Researcher: How does this nanobody sit on its target, an XRCC4 N-terminal domain-containing protein from Calyptratae?

Target: MATVSINKLLKKTESPEGDVKPFFYIQTKWLEDQIIIKLQDSETNNCYQGMVTIDSMKEAAAELDVPYNTYYEECRLALTTHIAMPGCTYKLDEDENALTIWKTQDGSIPMLYMEIPLRTISNHYDILDSAIDELQNKSKTLDERVDKAHKFDQNSRELLEDYRICVEEKNQLERRLLRKVAVLLNSKKQKIAELEDRLSKYEEINDNTDNDGEDETRLMDDTEGEIRPHSSKKRKAVLTESDTDTDEDDFLANTQPLTMAETA

Starting nanobody: QVKLQESGGGLVQPGGSLRLSCASSVPVSSFFLAGWYRQAPGKQRELVAGITFTGRTFYADSVKGRFTISRDDAKNTVFLQMNSLTTEDTAVYYCNAKLLTDDDFDQYWGQGTQVTVSS

In silico complex, binder last:
Amino acid sequence: MATVSINKLLKKTESPEGDVKPFFYIQTKWLEDQIIIKLQDSETNNCYQGMVTIDSMKEAAAELDVPYNTYYEECRLALTTHIAMPGCTYKLDEDENALTIWKTQDGSIPMLYMEIPLRTISNHYDILDSAIDELQNKSKTLDERVDKAHKFDQNSRELLEDYRICVEEKNQLERRLLRKVAVLLNSKKQKIAELEDRLSKYEEINDNTDNDGEDETRLMDDTEGEIRPHSSKKRKAVLTESDTDTDEDDFLANTQPLTMAETA
Amino acid sequence: QVKLQESGGGLVQPGGSLRLSCASSVPVSSFFLAGWYRQAPGKQRELVAGITFTGRTFYADSVKGRFTISRDDAKNTVFLQMNSLTTEDTAVYYCNAKLLTDDDFDQYWGQGTQVTVSS
């Protein structure tokens, strides 16, 4: 609920001869009904604590004729910036009882924009302790984010590896199925070729009743090699036994549908 | 512990005046901020006036110019002078004090005093 900011705010200084610029350490705690401020002045080392109620800020905004939401955000920015805002002068009043922020509009007289009542406190370590606690909390949060990032990266690598294995298993299943289909198709093609050979023999018998037996010599239609073996019809049946060698995706690449491999 | 007791409320006609007092069991000079709030029936509690430990005062727009907050360290009391009252000022008025601690401010409320403006 409460927002706590801790910053080092450089003051405007007229004297540039100094090597170290004056600054404030400021801690602001932004509550629903009030803003609590702790302040340490680098020039005096005095520490202060004060508060401003939201009700008093609404009155201040009305007196300045500024919409409250605009006034609130400008005050938040003015107290949480690392460098004095342009056109603004930050002062501890003469009695060190208030931090005042004076704003100059385009050539006009500086006007009091914000006043924060302060009282001196004796605890000089409150802001430093808060800053160390905040640093430790941020370091712990960063360690947690790094650990989550490592776990996400590891899980993503595992998921990618699981996906790769799944794809490989799918591809192997497809190859196995296609091999089995090819064996089945080749078996059916062999059966068809066998049945067609039987049919051709019936057609030859019928033609022989019309033409007699001279056709057996014409079955050697391609005889550039001069041979007499007509036993090739029997060897045609033998040709259907052949081998399918590799089973890994070579089915479509290296064989014709008619070349049958004898699979176990 | 800090006790705040309001007094001075009551019934008043429009245009009249009342002075509320807030007596404290601790010195009012120790208050970082003292104030008066009011709450009409069915409405949220709202600021009426405040006074810082340095004596700076601030007021709600609705009461500015009519009400005056003051602190009297010798009497150990915070006052609210209310002039030119209207029926819109009818509410329970509460005294509030904030005291500085190491990490935060302790806040204390009185029991409230009824102010009724009617003819």
């Amino acid at each position: 609920m409460a927002t706590v900011s801790i910053n080092k705010l450089l003051k405007k200084t007229e004297s540039p001869e100094g090597d170290v610029k004056p600054f404030f350490y400021i801690q602001t705690k932004w509550l629903e009904d009030q803003i609590i401020i702790k302040l340490q002045d680098s020039e005096t080392n005095n520490c202060y604590q004060g508060m401003v109620t939201i009700d008093s800020m609404k009155e201040a905004a009305a007196e300045l004729d500024v919409p409250y939401n605009t006034y609130y955000e400008e005050c938040r920015l003015a107290l949480t910036t690392h460098i004095a805002m342009p056109g603004c002068t930050y002062k501890l009043d003469e009695d060190e009882n208030a931090l005042t922020i004076w704003k100059t509009q385009d050539g006009s007289i500086p006007m009091l924009y914000m006043e924060i009542p302060l009282r001196t406190i004796s605890n000089h370590y409150d802001i430093l302790d808060s800053a160390i606690d905040e640093l430790q909390n941020k370091s712990k949060t960063l360690d947690e984010r790094v650990d989550k990032a490592h776990k996400f990266d590891q899980n993503s690598r595992e998921l990618l590896e699981d996906y790769r294995i799944c794809v490989e298993e799918k591809n192997q299943l497809e190859r196995r199925l296609l091999r089995k289909v090819a064996v089945l198709l080749n078996s059916k093609k062999q059966k068809i070729a066998e049945l067609e050979d039987r049919l051709s023999k019936y057609e030859e018998i019928n033609d022989n009743t019309d033409n007699d037996g001279e056709d057996e010599t014409r079955l050697m239609d391609d005889t550039e090699g001069e041979i007499r073996p007509h036993s090739s019809k029997k060897r045609k049946a033998v040709l259907t036994e052949s081998d399918t060698d590799t089973d890994e995706d070579d089915f479509l690449a290296n064989t014709q549908p008619l070349t049958m491999a004898e699979t176990a | 512990q800090v006790k705040l007791q309001e007094s001075g409320g009551g019934l008043v006609q429009p245009g009249g005046s009342l002075r509320l007092s807030c007596a404290s069991s601790v010195p009012v000079s120790s208050f970082f901020l003292a104030g008066w709030y009011r709450q009409a029936p069915g409405k949220q509690r709202e600021l009426v006036a405040g006074i810082t430990f340095t004596g700076r005062t601030f007021y709600a727009d609705s009461v500015k110019g009519r009400f005056t907050i003051s602190r009297d360290d010798a009497k150990n009391t915070v006052f609210l002078q209310m002039n030119s009252l209207t029926t819109e000022d009818t509410a329970v008025y509460y005294c509030n004090a904030k005291l500085l601690t190491d990490d935060d401010f302790d806040q204390y409320w009185g029991q409230g005093t009824q102010v009724t403006v009617s003819s």

Modeller: The structures and binding outcomes are all computer predictions, not measurements. Numbering runs sequentially along each chain, without an antibody scheme. The binder's CDR1 and CDR3 cover target strand residues Q49, G50 and M51. CDR2 meets the neighbouring strand from E115 to R119 and, with the framework, the helix bearing D55, S56 and E59.

Researcher: Binder Y59 makes a backbone hydrogen bond to target E59, and F105 lies against target I36, Q49, G50 and M51. Does Y59I with F105P retain, exceed or fall short of the starting binding?

Modeller: It falls far short in the prediction, with no reliable pose. Proline removes a broad ring and constrains the backbone, which may disrupt CDR3, but either swap could be responsible.

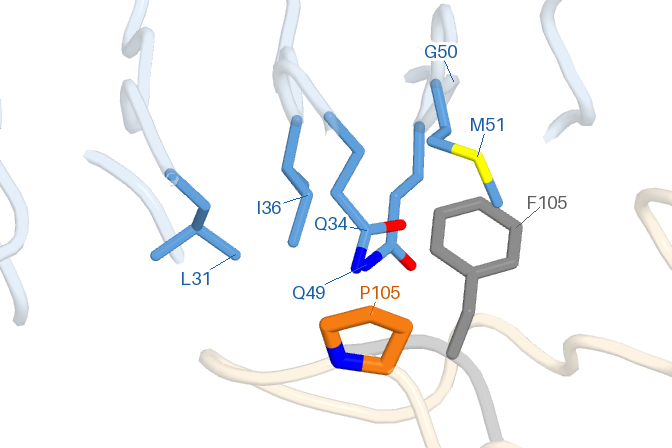
F105P beside target I36, Q49, G50 and M51, with the old side chain gray, the new one orange and target residues blue. These views use one predicted model apiece and draw its polar contacts as dashes; the text goes by what most predictions agree on, which may be fewer bonds.

Researcher: Binder T52 only grazes target P117. What happens with T52V?

Modeller: Predicted binding increases, and this becomes the working design. V52 now packs against P117. Valine replaces threonine's hydroxyl with a methyl, which probably suits proline's nonpolar ring better.

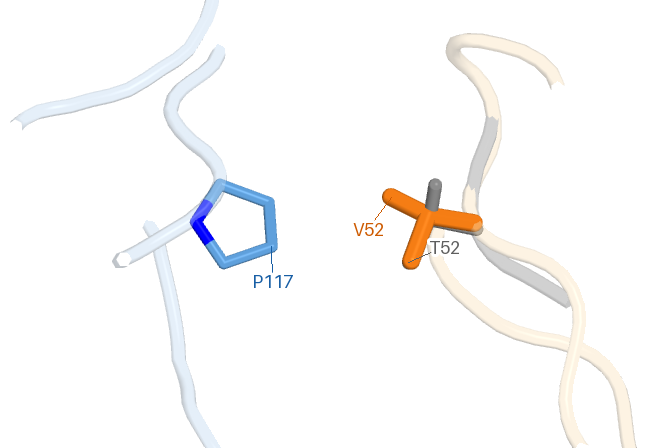
T52V beside target P117.

Researcher: Binder F58 rests on target S56, and D104 now just brushes target I36 and Q49. Would F58Y with D104E be a step backward?

Modeller: No, a predicted step forward, and both swaps join the working design. Y58 hydrogen-bonds to target T53 and packs against D55, S56 and E59, while E104 only skims Q49. Binder F53 gains target P117, and L100 loses R119. A hydroxyl plausibly suits this polar patch, though the swaps aren't separated.

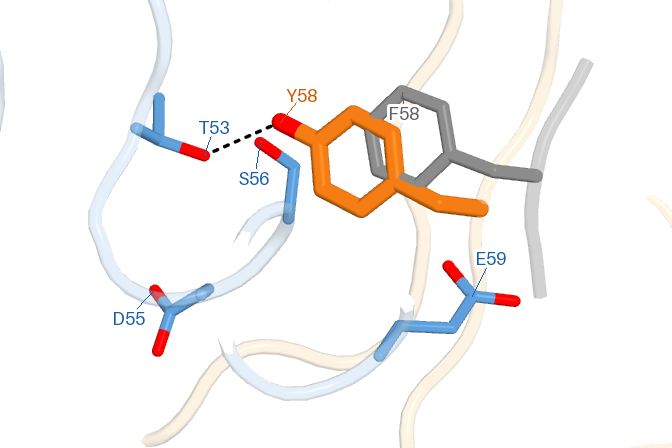
F58Y among target T53, D55, S56 and E59.

Researcher: Binder K98 lies on target M51. Does K98E match the working design, beat it or fall short?

Modeller: It falls far short in predicted binding. E98 still touches M51, but binder Y58 and Y59 lose their hydrogen bonds. Binder Y37 gains one to target D55, while binder D61 comes near the like-charged target E59. The charge reversal may shift the binder against this acidic surface.

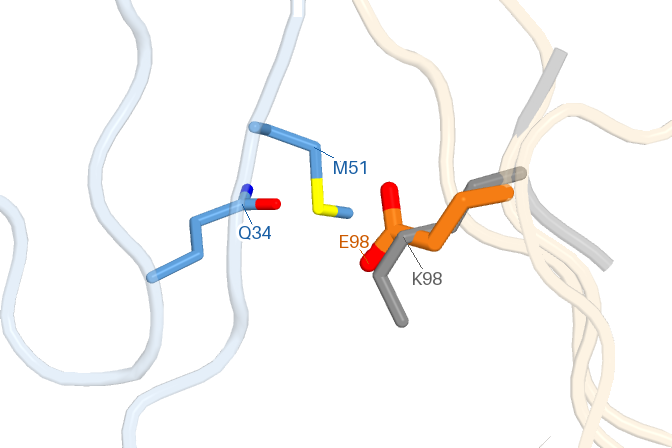
K98E near target Q34 and M51.

Researcher: Binder F53 contacts target N97, P117, L118 and R119. What does F53Q do?

Modeller: Predicted binding drops sharply, and no convincing pose emerges. Polar, flexible glutamine probably can't replace a flat ring spread over four residues.

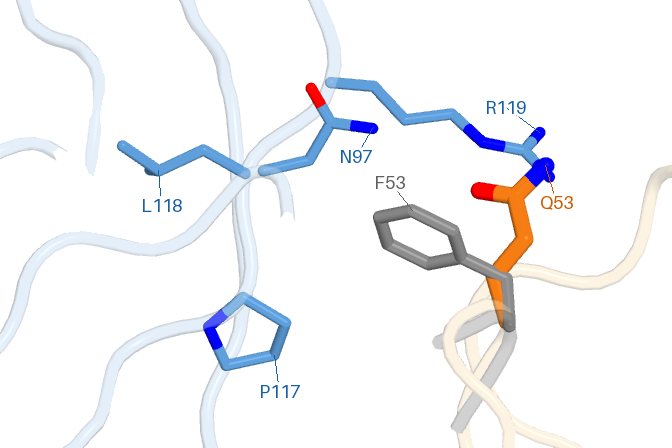
F53Q overlaid on the earlier design's pose, by target N97, P117, L118 and R119.

Researcher: Binder T54 hardly reaches target N97, while F105 covers I36 and Q49 to M51. Would T54L with F105Y be a setback?

Modeller: Yes, a large predicted one, leaving the pose uncertain. Both swaps add bulk, so crowding is possible at either site.

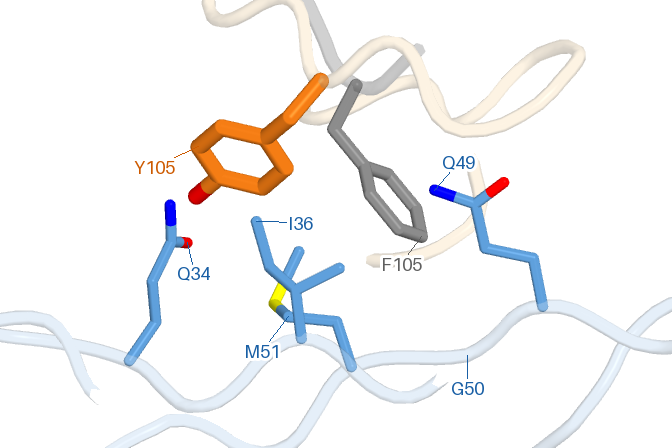
F105Y overlaid on the earlier design's pose, near target Q34, I36 and Q49 to M51.

Researcher: Binder F32 spans target G50, M51, P117 and R119, and L33 touches M51. Does F32D with L33V retain, exceed or lose ground?

Modeller: It roughly retains predicted binding, so the working design stays. D32 keeps M51 and forms a salt bridge with R119, while V33 packs on target T53. CDR3 readjusts: K98 gains target T53, L100 gains I36 and G50, and F105 loses Q49 and G50. The salt bridge and repacking may together offset the missing ring.

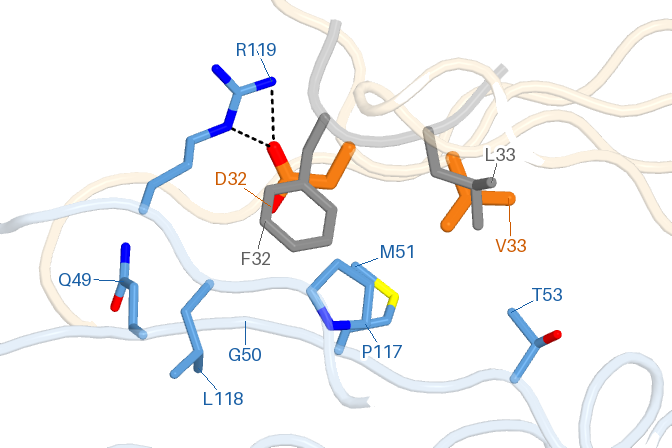
F32D and L33V with target M51, T53, P117 and R119.

Researcher: With binder L33 back against target M51, what happens with L33Y?

Modeller: Predicted binding decreases. Y33 reaches both M51 and T53, and binder K98 gains a hydrogen bond to target Q34. Those added contacts don't explain the decline; perhaps the ring is too bulky here.

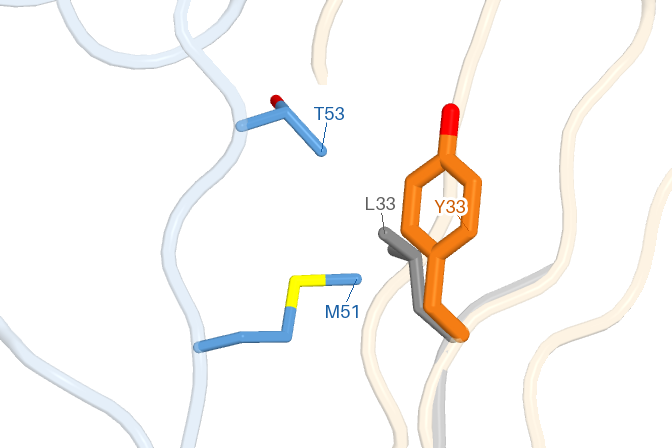
L33Y against target M51 and T53.

Researcher: Binder L33 and K98 both touch target M51. Would L33Y with K98S be a step backward?

Modeller: Yes, modelled binding worsens. Y33 again meets M51 and T53, while the short S98 scarcely reaches M51. Shrinking residue 98 doesn't rescue the tyrosine. The decline is milder than with K98E, hinting that adding an acid matters beyond losing lysine.

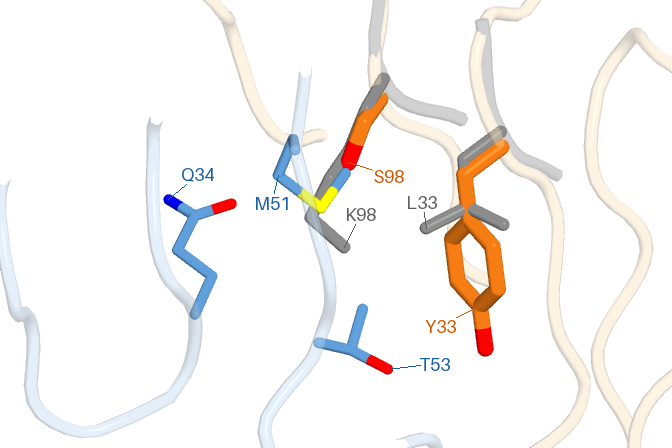
L33Y and K98S near target Q34, M51 and T53.

Researcher: Binder S30 has a backbone hydrogen bond to target R119, and F32 bridges the G50 and P117 strands. Does S30N with F32G hold, gain or fall short?

Modeller: It is predicted to fall far short, without a dependable pose. Glycine removes the bridging side chain and may loosen CDR1, though S30N could contribute.

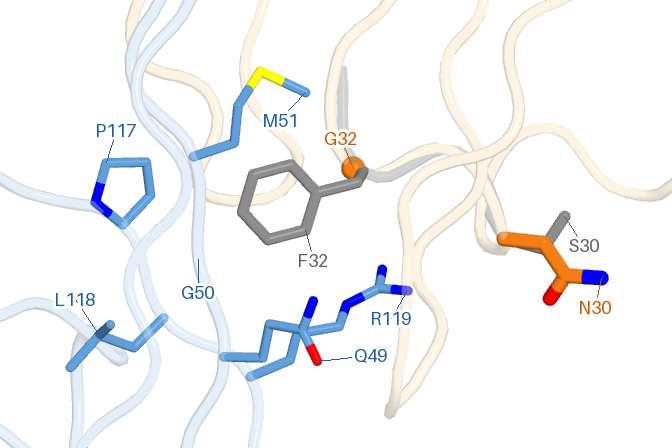
F32G and S30N overlaid on the earlier design's pose, near target G50, M51, P117 and R119.

Researcher: What happens if that same bridging F32 is swapped alone, as F32M?

Modeller: Expected binding falls steeply, and the model can't place the binder confidently. Being hydrophobic seems insufficient; flexible methionine may not fill the space as a rigid ring does.

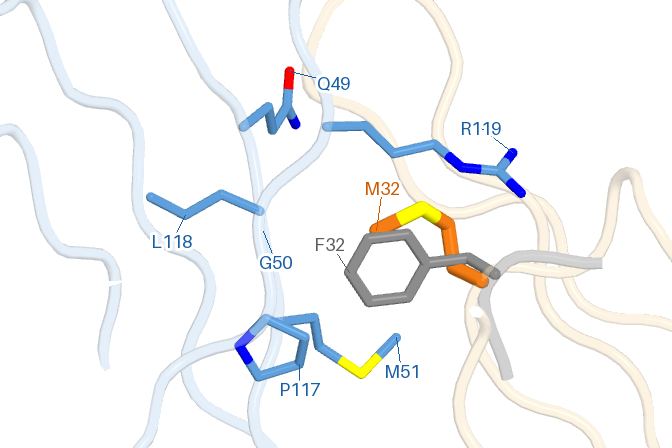
F32M overlaid on the earlier design's pose, by target G50, M51, P117 and R119.

Researcher: Would F32D alone, replacing the ring on target G50, M51, P117 and R119, be a step backward?

Modeller: Yes, predicted binding worsens greatly, with no trustworthy pose. Since the mutant that also carries L33V holds level, aspartate's tolerance appears to depend on its neighbour. The smaller valine may let it settle against R119.

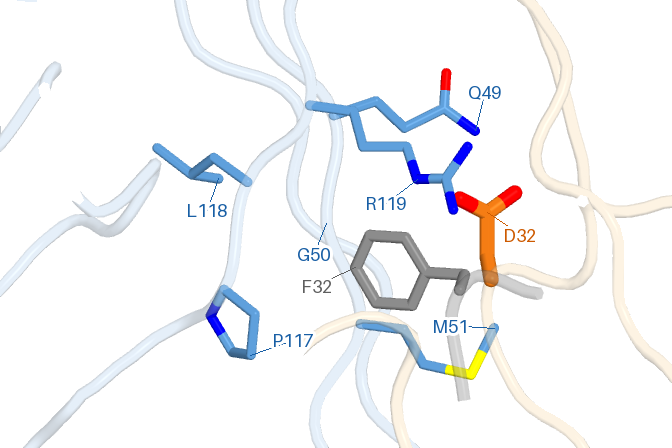
F32D by target G50, M51, P117 and R119.

Researcher: Binder D103 now rests on target I121. Does D103S retain, exceed or fall short of the working design's binding?

Modeller: It is predicted to retain it, and the swap isn't kept. S103 hydrogen-bonds to target D126 and makes a backbone hydrogen bond with Q49, while binder L33 loses M51. Serine should suit an acidic neighbour, but gains and losses may cancel.

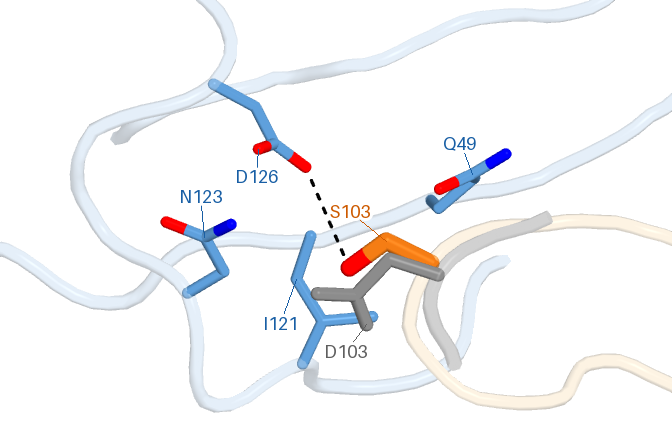
D103S among target Q49, I121, N123 and D126.

Researcher: Binder S30 has its backbone bond to target R119, and F105 sits over I36 and Q49 to M51. What follows from S30A with F105Y?

Modeller: Predicted binding decreases greatly. A30 only grazes R119, and binder S29 loses its backbone bond there too. Y105 hydrogen-bonds to target Q34 and keeps I36 and M51, but leaves Q49 and G50. Binder L100 gains G50, and T101 a backbone bond to Q49. Either the loosened hold on R119 or the shifted ring could be the cost.

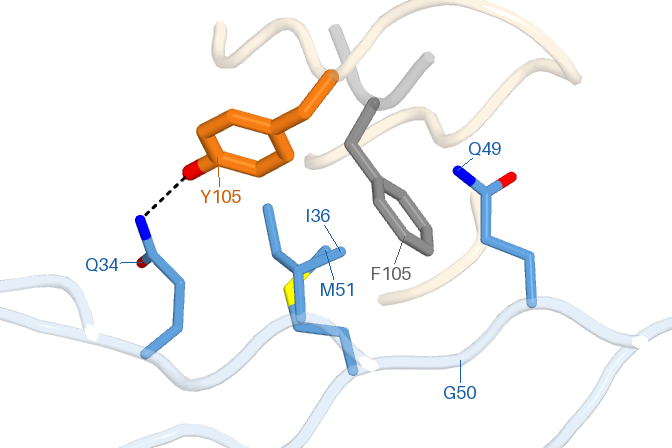
F105Y with target Q34, I36, Q49, G50 and M51.

Researcher: Binder F53 covers target N97 and P117 to R119, and T54 skims N97. Would F53Q with T54R be a step backward?

Modeller: Yes, a large one in the prediction, with no settled pose. F53Q does this alone, so arginine apparently can't compensate for the lost ring.

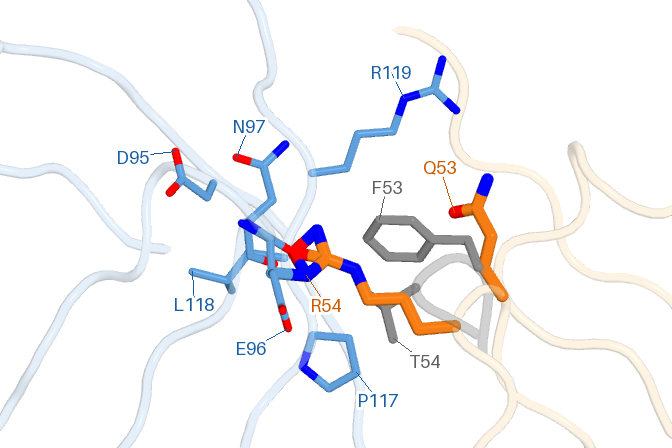
F53Q and T54R overlaid on the earlier design's pose, near target E96, N97, P117 and R119.

Researcher: Which design comes out best, and what does this target want?

Modeller: The working design with T52V, F58Y and D104E. Its predicted binding is far better than the start's, with moderate confidence in the interface.

Final nanobody: QVKLQESGGGLVQPGGSLRLSCASSVPVSSFFLAGWYRQAPGKQRELVAGIVFTGRTYYADSVKGRFTISRDDAKNTVFLQMNSLTTEDTAVYYCNAKLLTDDEFDQYWGQGTQVTVSS

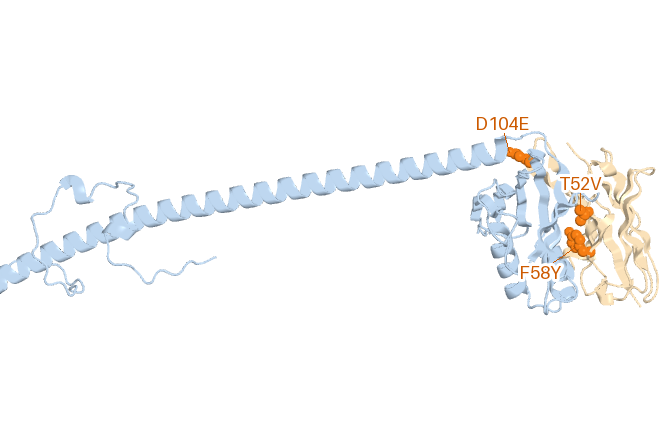
The whole final complex, with the target pale blue, the binder pale orange and the changed side chains as orange spheres.

Modeller: The predictions favor phenylalanines at binder 32 and 53, around target P117 and R119, with a small nonpolar valine at 52. They favor keeping F105 over target I36 and Q49 to M51, though it never changes alone. Tyrosine at 58, gained alongside D104E, appears to suit the polar patch from target T53 to E59. CDR1's backbone bonds to R119 and the salt bridges from binder R56 and K64 to target E115 and E59 complete the interface, while 103 tolerates serine. They argue against an acid at 98, tyrosine at 33, glutamine at 53, and replacing F32 without a compensating change beside it.